# Editing a nanobody against an HPt domain protein

The target was an HPt domain-containing protein from Rhodobacterales, and the sequence used may represent a single domain of it.

Target sequence: MSDPTIQITARNSALVDTTAVMGLERSLGTVRCREYVEETIFQITEKLAKLEGALGREDLKSAHDYTVSLIGLSARIGLIRMGMVASDLIEVLGQEDLTAAHAVGSRLIRLGEESLFSLVRLGGDGV

Starting nanobody (VHH): EVQLVESGGGLVQPGRSLTLSCAASGFISDRDFMGWYRQAPGKQRELVAAIINGMKLYADSVKGRFTISRDNAKNSIYLQMNSLRPEDTALYYCAKARRRGGVLSLDSDILYWGQGTQVTVSS

This is the structural model for those sequences.
Amino acid sequence: MSDPTIQITARNSALVDTTAVMGLERSLGTVRCREYVEETIFQITEKLAKLEGALGREDLKSAHDYTVSLIGLSARIGLIRMGMVASDLIEVLGQEDLTAAHAVGSRLIRLGEESLFSLVRLGGDGV
Amino acid sequence: EVQLVESGGGLVQPGRSLTLSCAASGFISDRDFMGWYRQAPGKQRELVAAIINGMKLYADSVKGRFTISRDNAKNSIYLQMNSLRPEDTALYYCAKARRRGGVLSLDSDILYWGQGTQVTVSS
């Protein structure tokens, strides 16, 4: 069975809404937009690493807080699917279902990596 | 300005391993985007692996076989390539974003590039 969260090619930019970044560029100018998106990507990488650690030690409170951050960070730069899976993780963390939290958390981390890879591939086009 | 020098390429048989190295002349840090690209004959240059802030990103075609790493003390990144296939035959380039954290603009006009190192996987 193929992974239901990864059905698309990175080329199609289905993981990244480039319109969001283009809107930022018109609003902030090229230099400030690049700084904003760059900082957002760095924060996403930090939060994904912290989330992985929190889930590994079964610290559901910290995992929840990092996931809330990831929802906001995803929205800033158009990572819509990542944001949707992060919202799913919030729900299972609230239920304190540890097995589901590990499964959805792993899915979120993989999708985050793929989303960032897609964004990096689109670099010159979208930002 | 930064110069990047790749090494470690060569001719190997399918199923074997190689480690590519990329030494940078300038200082690098965890916030610098760096990556490995490859260009096979008749194909466009493609991103193979990237590292940014400790996070490692891979193309689907190499996931599970290749590992990127960074050693900031040595101003170097590496690409460990295991289970090599004929399809991995290409000229491999090290790249670094022109600006610290300029990962969002991976256009060739914005990246620093090395001269490349040839990897040939053949019986």
């Amino acid at each position: 069975m193929s992974d239901p969260t990864i059905q698309i090619t990175a080329r199609n930019s289905a993981l990244v809404d480039t319109t969001a970044v283009m809107g930022l560029e018109r609003s902030l100018g090229t230099v400030r937009c690049r700084e904003y998106v760059e900082e957002t990507i760095f924060q996403i990488t930090e939060k994904l690493a912290k989330l992985e650690g929190a889930l590994g030690r079964e610290d559901l409170k910290s995992a929840h807080d990092y996931t809330v951050s990831l929802i906001g960070l995803s929205a800033r730069i158009g990572l819509i699917r990542m944001g949707m899976v992060a919202s799913d993780l919030i729900e299972v963390l609230g239920q304190e279902d540890l097995t589901a939290a590990h499964a959805v958390g792993s899915r979120l981390i993989r999708l985050g990596e793929e989303s960032l890879f897609s964004l990096v591939r689109l670099g010159g086009d979208g930002v | 300005e930064v110069q990047l020098v790749e090494s470690g390429g060569g001719l190997v048989q399918p199923g074997r391993s190689l480690t590519l190295s990329c030494a940078a002349s300038g200082f690098i840090s965890d916030r610098d985007f760096m990556g490995w690209y490859r260009q096979a004959p008749g194909k466009q240059r493609e991103l193979v692996a990237a590292i940014i802030n400790g996070m490692k990103l891979y193309a689907d075609s190499v996931k599970g076989r290749f590992t990127i790493s960074r050693d900031n003390a040595k101003n170097s990144i590496y690409l460990q390539m295991n289970s090599l296939r004929p399809e991995d035959t290409a000229l491999y380039y090290c790249a670094k974003a022109r600006r610290r954290g300029g990962v969002l603009s991976l256009d060739s006009d914005i990246l620093y590039w090395g001269q490349g190192t040839q990897v040939t996987v053949s019986s």

The site lay on target helices, where the hydrophobic Ile41, Phe42, Leu116, Phe117 and Val120 sat among glutamates such as Glu38, Glu39 and Glu113. The nanobody's CDR2 made much of the initial contact, through Ile52, Asn53, Met55, Leu57 and Ala59. It was supported by Arg31 and Phe33 in CDR1, Leu47 in the framework and Leu104 in CDR3. Numbering runs sequentially along each chain and follows no antibody scheme.

All structures were predicted by computer, and all outcomes were calculated from their interfaces rather than measured. Each variant was made from the best design so far, called the incumbent, and compared with it.

## CDR2 and the CDR3 rim

The first variant carried G101H, in CDR3, and predicted affinity stayed about level. The nanobody's Gly101 had only grazed target Glu38. With histidine the pose shifted and the residue grazed target Glu35 instead, so the added ring found no substantial partner.

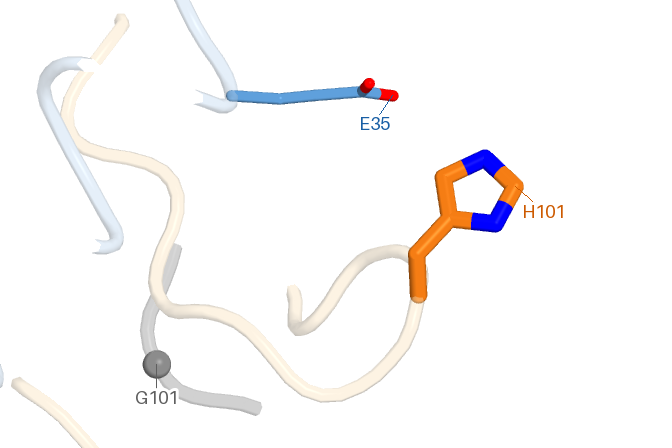
G101H near target Glu35, with the old binder laid onto the new pose; close-ups show the old side chain in gray, the new one in orange and target residues in blue. Throughout, dashed lines are the polar contacts of just the one model drawn; the text goes by what most predictions agree on, which may be fewer bonds.

L57F, in CDR2, was predicted to destabilize the complex severely. Leu57 had rested against target Glu113, Leu116 and Phe117, but with phenylalanine the nanobody could not be placed reliably. Both side chains are hydrophobic, which suggests that the larger, flat ring was the wrong shape for this spot.

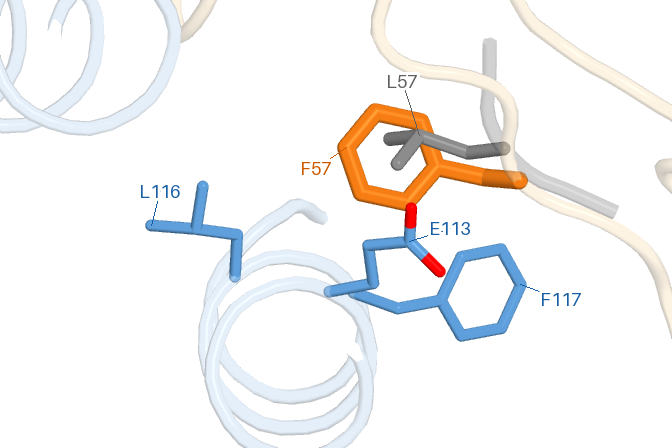
L57F beside target Glu113, Leu116 and Phe117.

The CDR3 edit G101S left predicted affinity essentially unchanged. The pose shifted, but the small, polar serine merely brushed target Glu38, as glycine had. The starting design remained the incumbent.

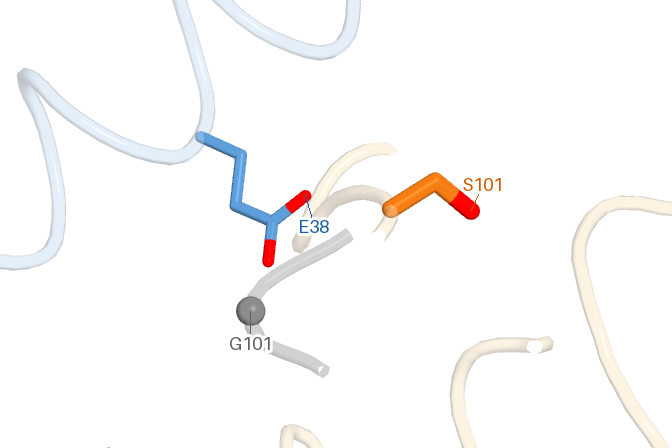
G101S near target Glu38, with the old binder laid onto the new pose.

With N53H, in CDR2, predicted affinity fell sharply. Asn53 had packed against target Phe42 and hydrogen-bonded to target Thr45, whereas the histidine variant had no dependable pose. Histidine can also form hydrogen bonds, but its ring may not have reproduced the geometry of the compact amide.

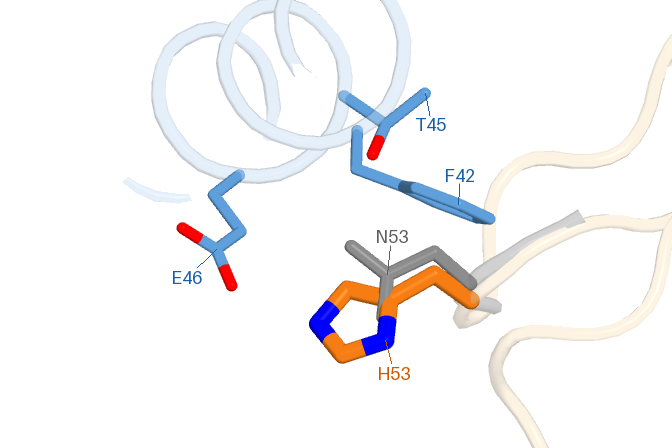
N53H laid onto the earlier pose, with target Phe42, Thr45 and Glu46.

A variant combining N53Y and Y58V in CDR2 with G101M and S105I in CDR3 was far less likely to bind, by the model. No convincing arrangement emerged. Beforehand, Tyr58 had skimmed target Phe117, Gly101 had skimmed target Glu38, and Ser105 had lacked a steady partner. Losing Asn53 and its hydrogen bond was thus a plausible cause, although the edits could not be separated.

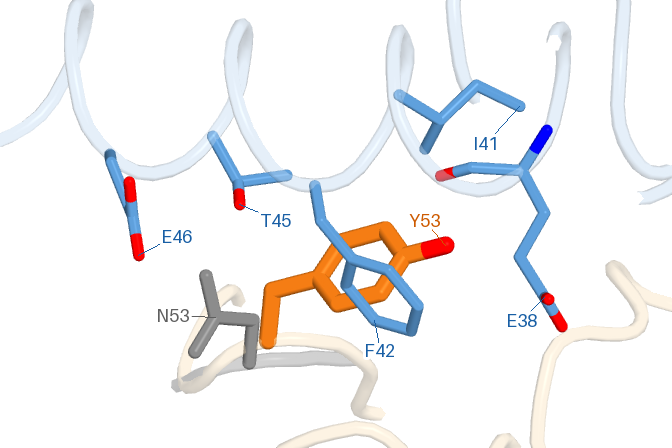
N53Y laid onto the earlier pose, among target Glu38, Ile41, Phe42, Thr45 and Glu46.

The predicted effect of A59N, in CDR2, was neutral. Asparagine lay against target Phe117 just as alanine had, so the position appeared to accept a somewhat larger, polar residue without profiting from it. Ala59 was retained.

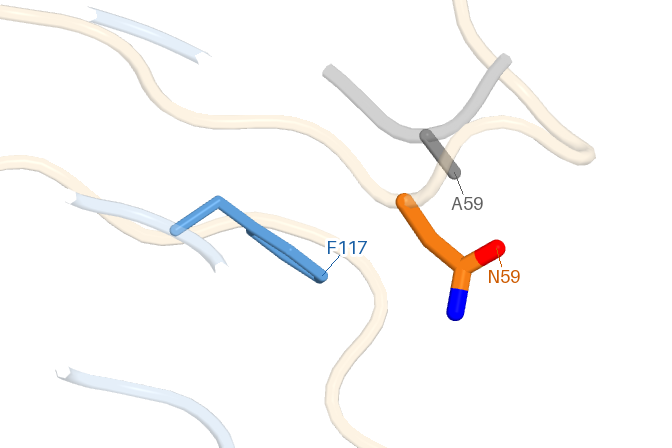
A59N beside target Phe117.

R99S, in CDR3, increased predicted affinity, and this variant became the incumbent. Arg99 had been in marginal contact with target Glu35, and Ser99 was equally marginal at target Glu38. These contacts did not explain the gain, but they showed that nearby acids do not automatically make arginine the favored residue.

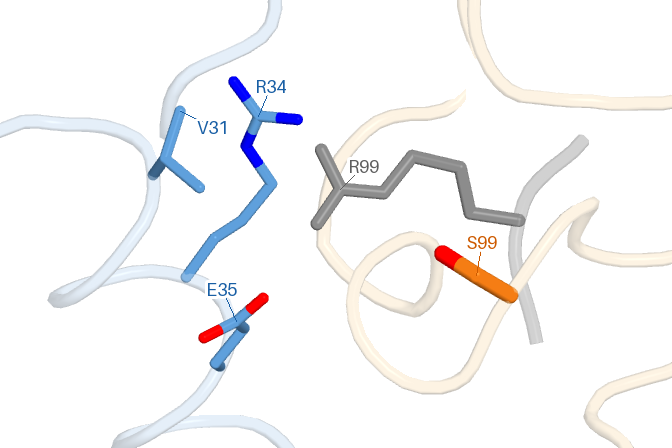
R99S with target Val31, Arg34 and Glu35.

## CDR1 and the base of CDR3

Predicted affinity decreased with R31M, in CDR1. In the incumbent, Arg31 had leaned on target Phe42, while methionine made no lasting contact. The pose shifted and the nanobody's Arg100 came to rest on Phe42, which apparently did not compensate. Arg31 stayed.

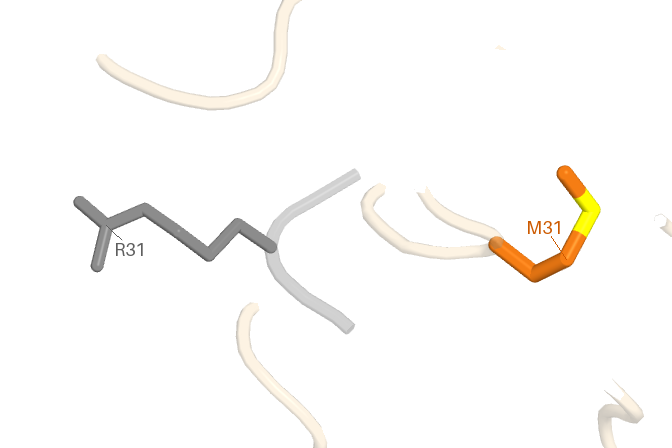
R31M, with the old binder laid onto the new pose and no target residue close enough to draw.

A97P, at the base of CDR3, was predicted to stabilize the complex greatly, and it joined R99S in the incumbent. Neither alanine nor proline touched the target steadily. Elsewhere, however, the nanobody's Arg31 gained a salt bridge to target Glu46, and its Leu104 gained packing against target Arg34. Proline restricts the backbone, so it may have held the loop in a shape better suited to the site.

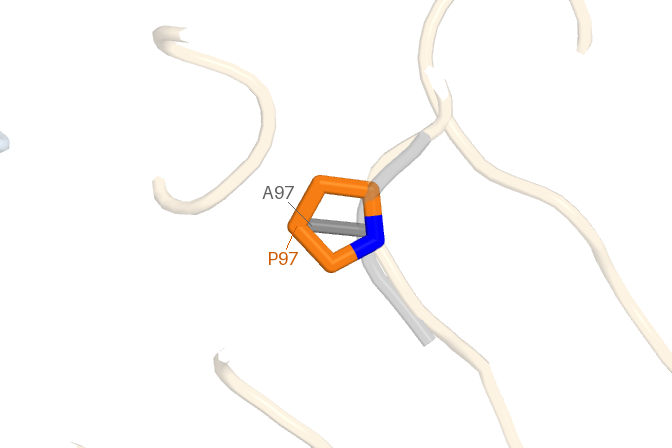
A97P, with no target residue close enough to draw.

## The hydrophobic face around target Phe42 and Phe117

The CDR2 edit N53A had a strongly negative predicted effect. Alanine removed the amide from a residue that had bonded to target Thr45 and lain against Phe42, and the pose became uncertain. With smaller and larger replacements both faring poorly, the position seemed to need asparagine's particular combination of size and polarity.

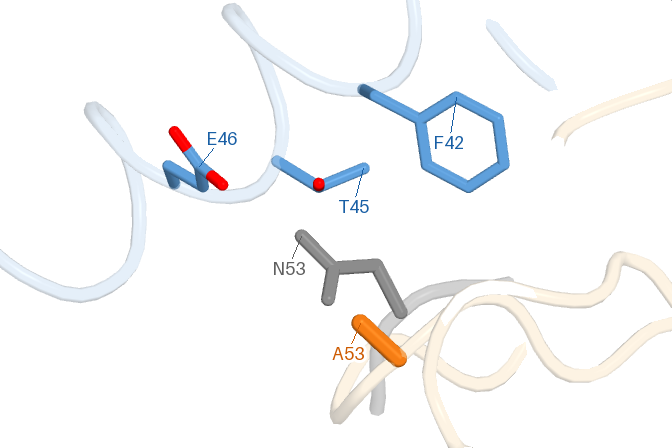
N53A laid onto the earlier pose, with target Phe42, Thr45 and Glu46.

L57N, also in CDR2, made binding much less likely, by the model. The nanobody adopted a different pose, in which Asn57 still met target Phe117 but lacked leucine's contacts with Glu113 and Leu116. Asparagine is near leucine in size but polar. Taken with L57F, this suggested that both hydrophobicity and shape mattered here.

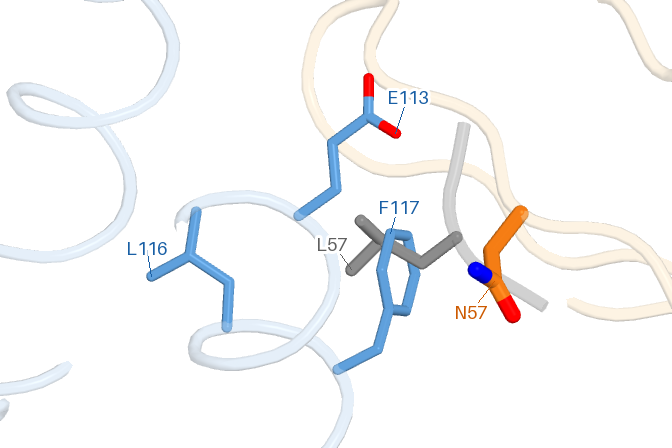
L57N beside target Glu113, Leu116 and Phe117.

When M55L in CDR2 was combined with R100K, V103T and L104F in CDR3, predicted affinity fell steeply. Leu55 kept methionine's contacts with target Thr45 and Glu113 but lost Leu48. Lys100 gave up arginine's packing against target Glu35, and Thr103 only brushed target Glu38, where valine had pressed on both Glu38 and Val120.

In the shifted pose, Phe104 kept target Val37 and Leu119 while trading Arg34 and Gly123 for Glu38, Ile41 and Val120. The salt bridge from the nanobody's Arg31 to target Glu46 also disappeared. The scattered losses probably outweighed the ring's new contacts, but no single edit could be blamed.

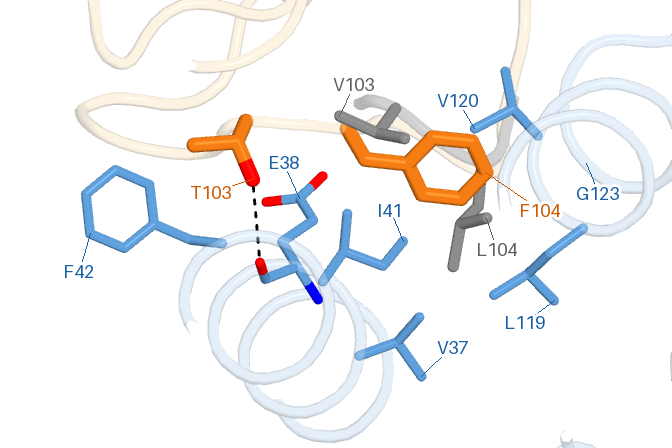
L104F and V103T among target Val37, Glu38, Ile41, Phe42, Leu119, Val120 and Gly123, with the old binder laid onto the new pose.

I52A, in CDR2, brought a large decrease in predicted affinity. Ile52 had packed against target Phe42, and trimming it to a methyl group left no trustworthy pose. The branched hydrocarbon was probably needed to cover that aromatic ring.

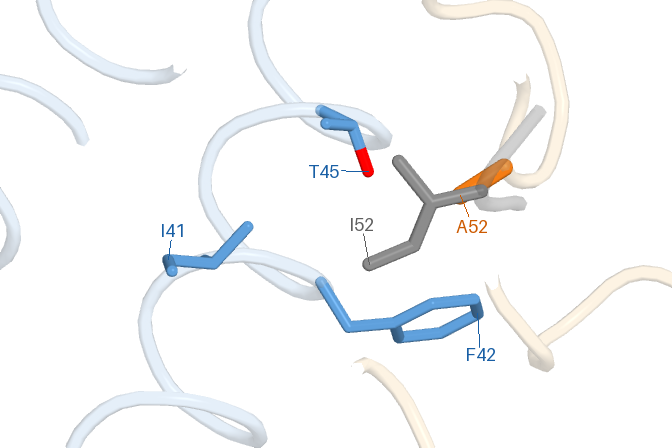
I52A beside target Ile41, Phe42 and Thr45.

## The CDR3 tip and the acidic borders

For G102N, in CDR3, the predicted effect was negative. Both residues made only faint contact with target Glu38, but other nanobody residues lost partners: Arg31 lost target Glu46, Arg100 lost target Glu35, and Val103 lost target Val120. Glycine permits unusual backbone angles, so replacing it may have distorted the loop.

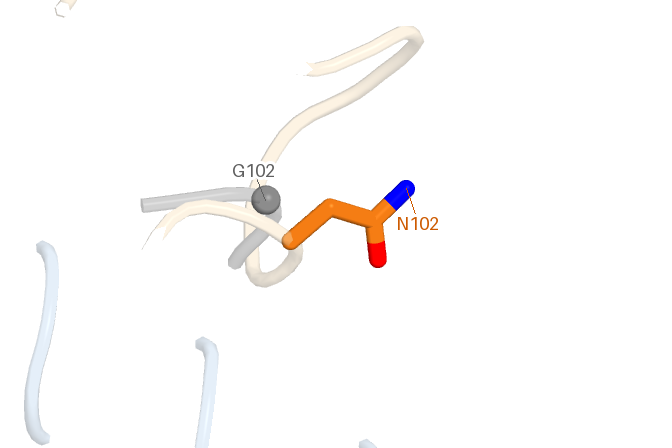
G102N, with no target residue close enough to draw.

The neighboring edit G101K was predicted to destabilize the complex heavily. In this incumbent, Gly101 formed a backbone hydrogen bond to target Glu38, which lysine scarcely reached despite its opposite charge. The nanobody's Ile52 lost target Phe42 and its Arg100 lost target Glu35. Its Val103 moved from target Val120 to Ile41, while its Leu104 picked up Val120.

Histidine and serine had been tolerated at position 101 in the starting design, which lacked that hydrogen bond. The loop may have become more dependent on glycine since then, or lysine may have been especially disruptive.

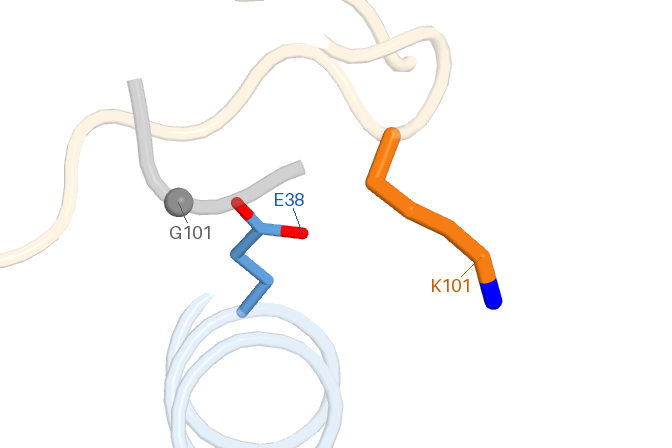
G101K near target Glu38, with the old binder laid onto the new pose.

With M34V in CDR1, M55R in CDR2, and V103F and L106R in CDR3, predicted affinity rose, and the variant became the incumbent. Arg55 lost methionine's contact with target Leu48, but kept Thr45 and Glu113 and formed salt bridges to Glu52 and Glu113. Arginine plausibly suited this acidic border because its long stem can pack while its tip pairs with carboxylates.

Phe103 kept valine's contacts with target Glu38 and Val120, extended to Ile41 and Phe42, and added a backbone hydrogen bond to Glu38. Nanobody position 34 had no steady contact before or after. Arg106 only skirted target Gly123, Asp125 and Val127, where leucine had rested on Gly124. The new contacts were clearest at positions 55 and 103, but no edit was tested alone.

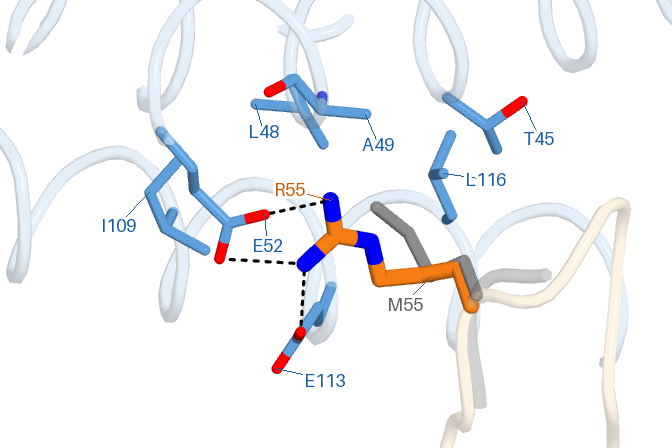
M55R among target Thr45, Leu48, Ala49, Glu52, Ile109, Glu113 and Leu116.

## The whole interface

The best design carried M34V, M55R, A97P, R99S, V103F and L106R. Its predicted affinity was far above that of the starting nanobody, and its interface was modelled with confidence.

Final sequence: EVQLVESGGGLVQPGRSLTLSCAASGFISDRDFVGWYRQAPGKQRELVAAIINGRKLYADSVKGRFTISRDNAKNSIYLQMNSLRPEDTALYYCAKPRSRGGFLSRDSDILYWGQGTQVTVSS

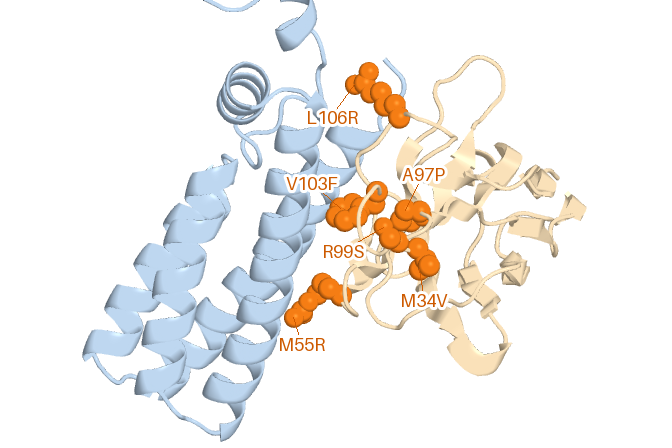
The final complex, with the target in pale blue, the nanobody in pale orange and the side chains that differ from the start as orange spheres.

Against this target, the predictions favored a closely fitted CDR2. That meant a branched hydrophobic Ile52 on target Ile41 and Phe42, the small amide of Asn53 bonded to target Thr45, and an aliphatic Leu57 on target Glu113, Leu116 and Phe117. The nanobody's Phe33, Leu47, Phe103 and Leu104 completed the hydrophobic cover around target Val120.

At the borders, the predictions favored basic side chains that could reach a specific acid. In the final model, nanobody Arg31 paired with target Glu46, Arg55 with Glu52 and Glu113, Lys63 with Glu114, and Arg100 with Glu39. CDR3 did best with Pro97, Ser99 and glycines at 101 and 102, in a loop whose residues 102 to 104 made backbone hydrogen bonds to target Glu38.

The predictions argued against shrinking the nanobody's Ile52, replacing Asn53, making Leu57 aromatic or polar, or exchanging Arg31 for methionine. They also disfavored lysine at 101 and asparagine at 102 once the CDR3 backbone had engaged the target.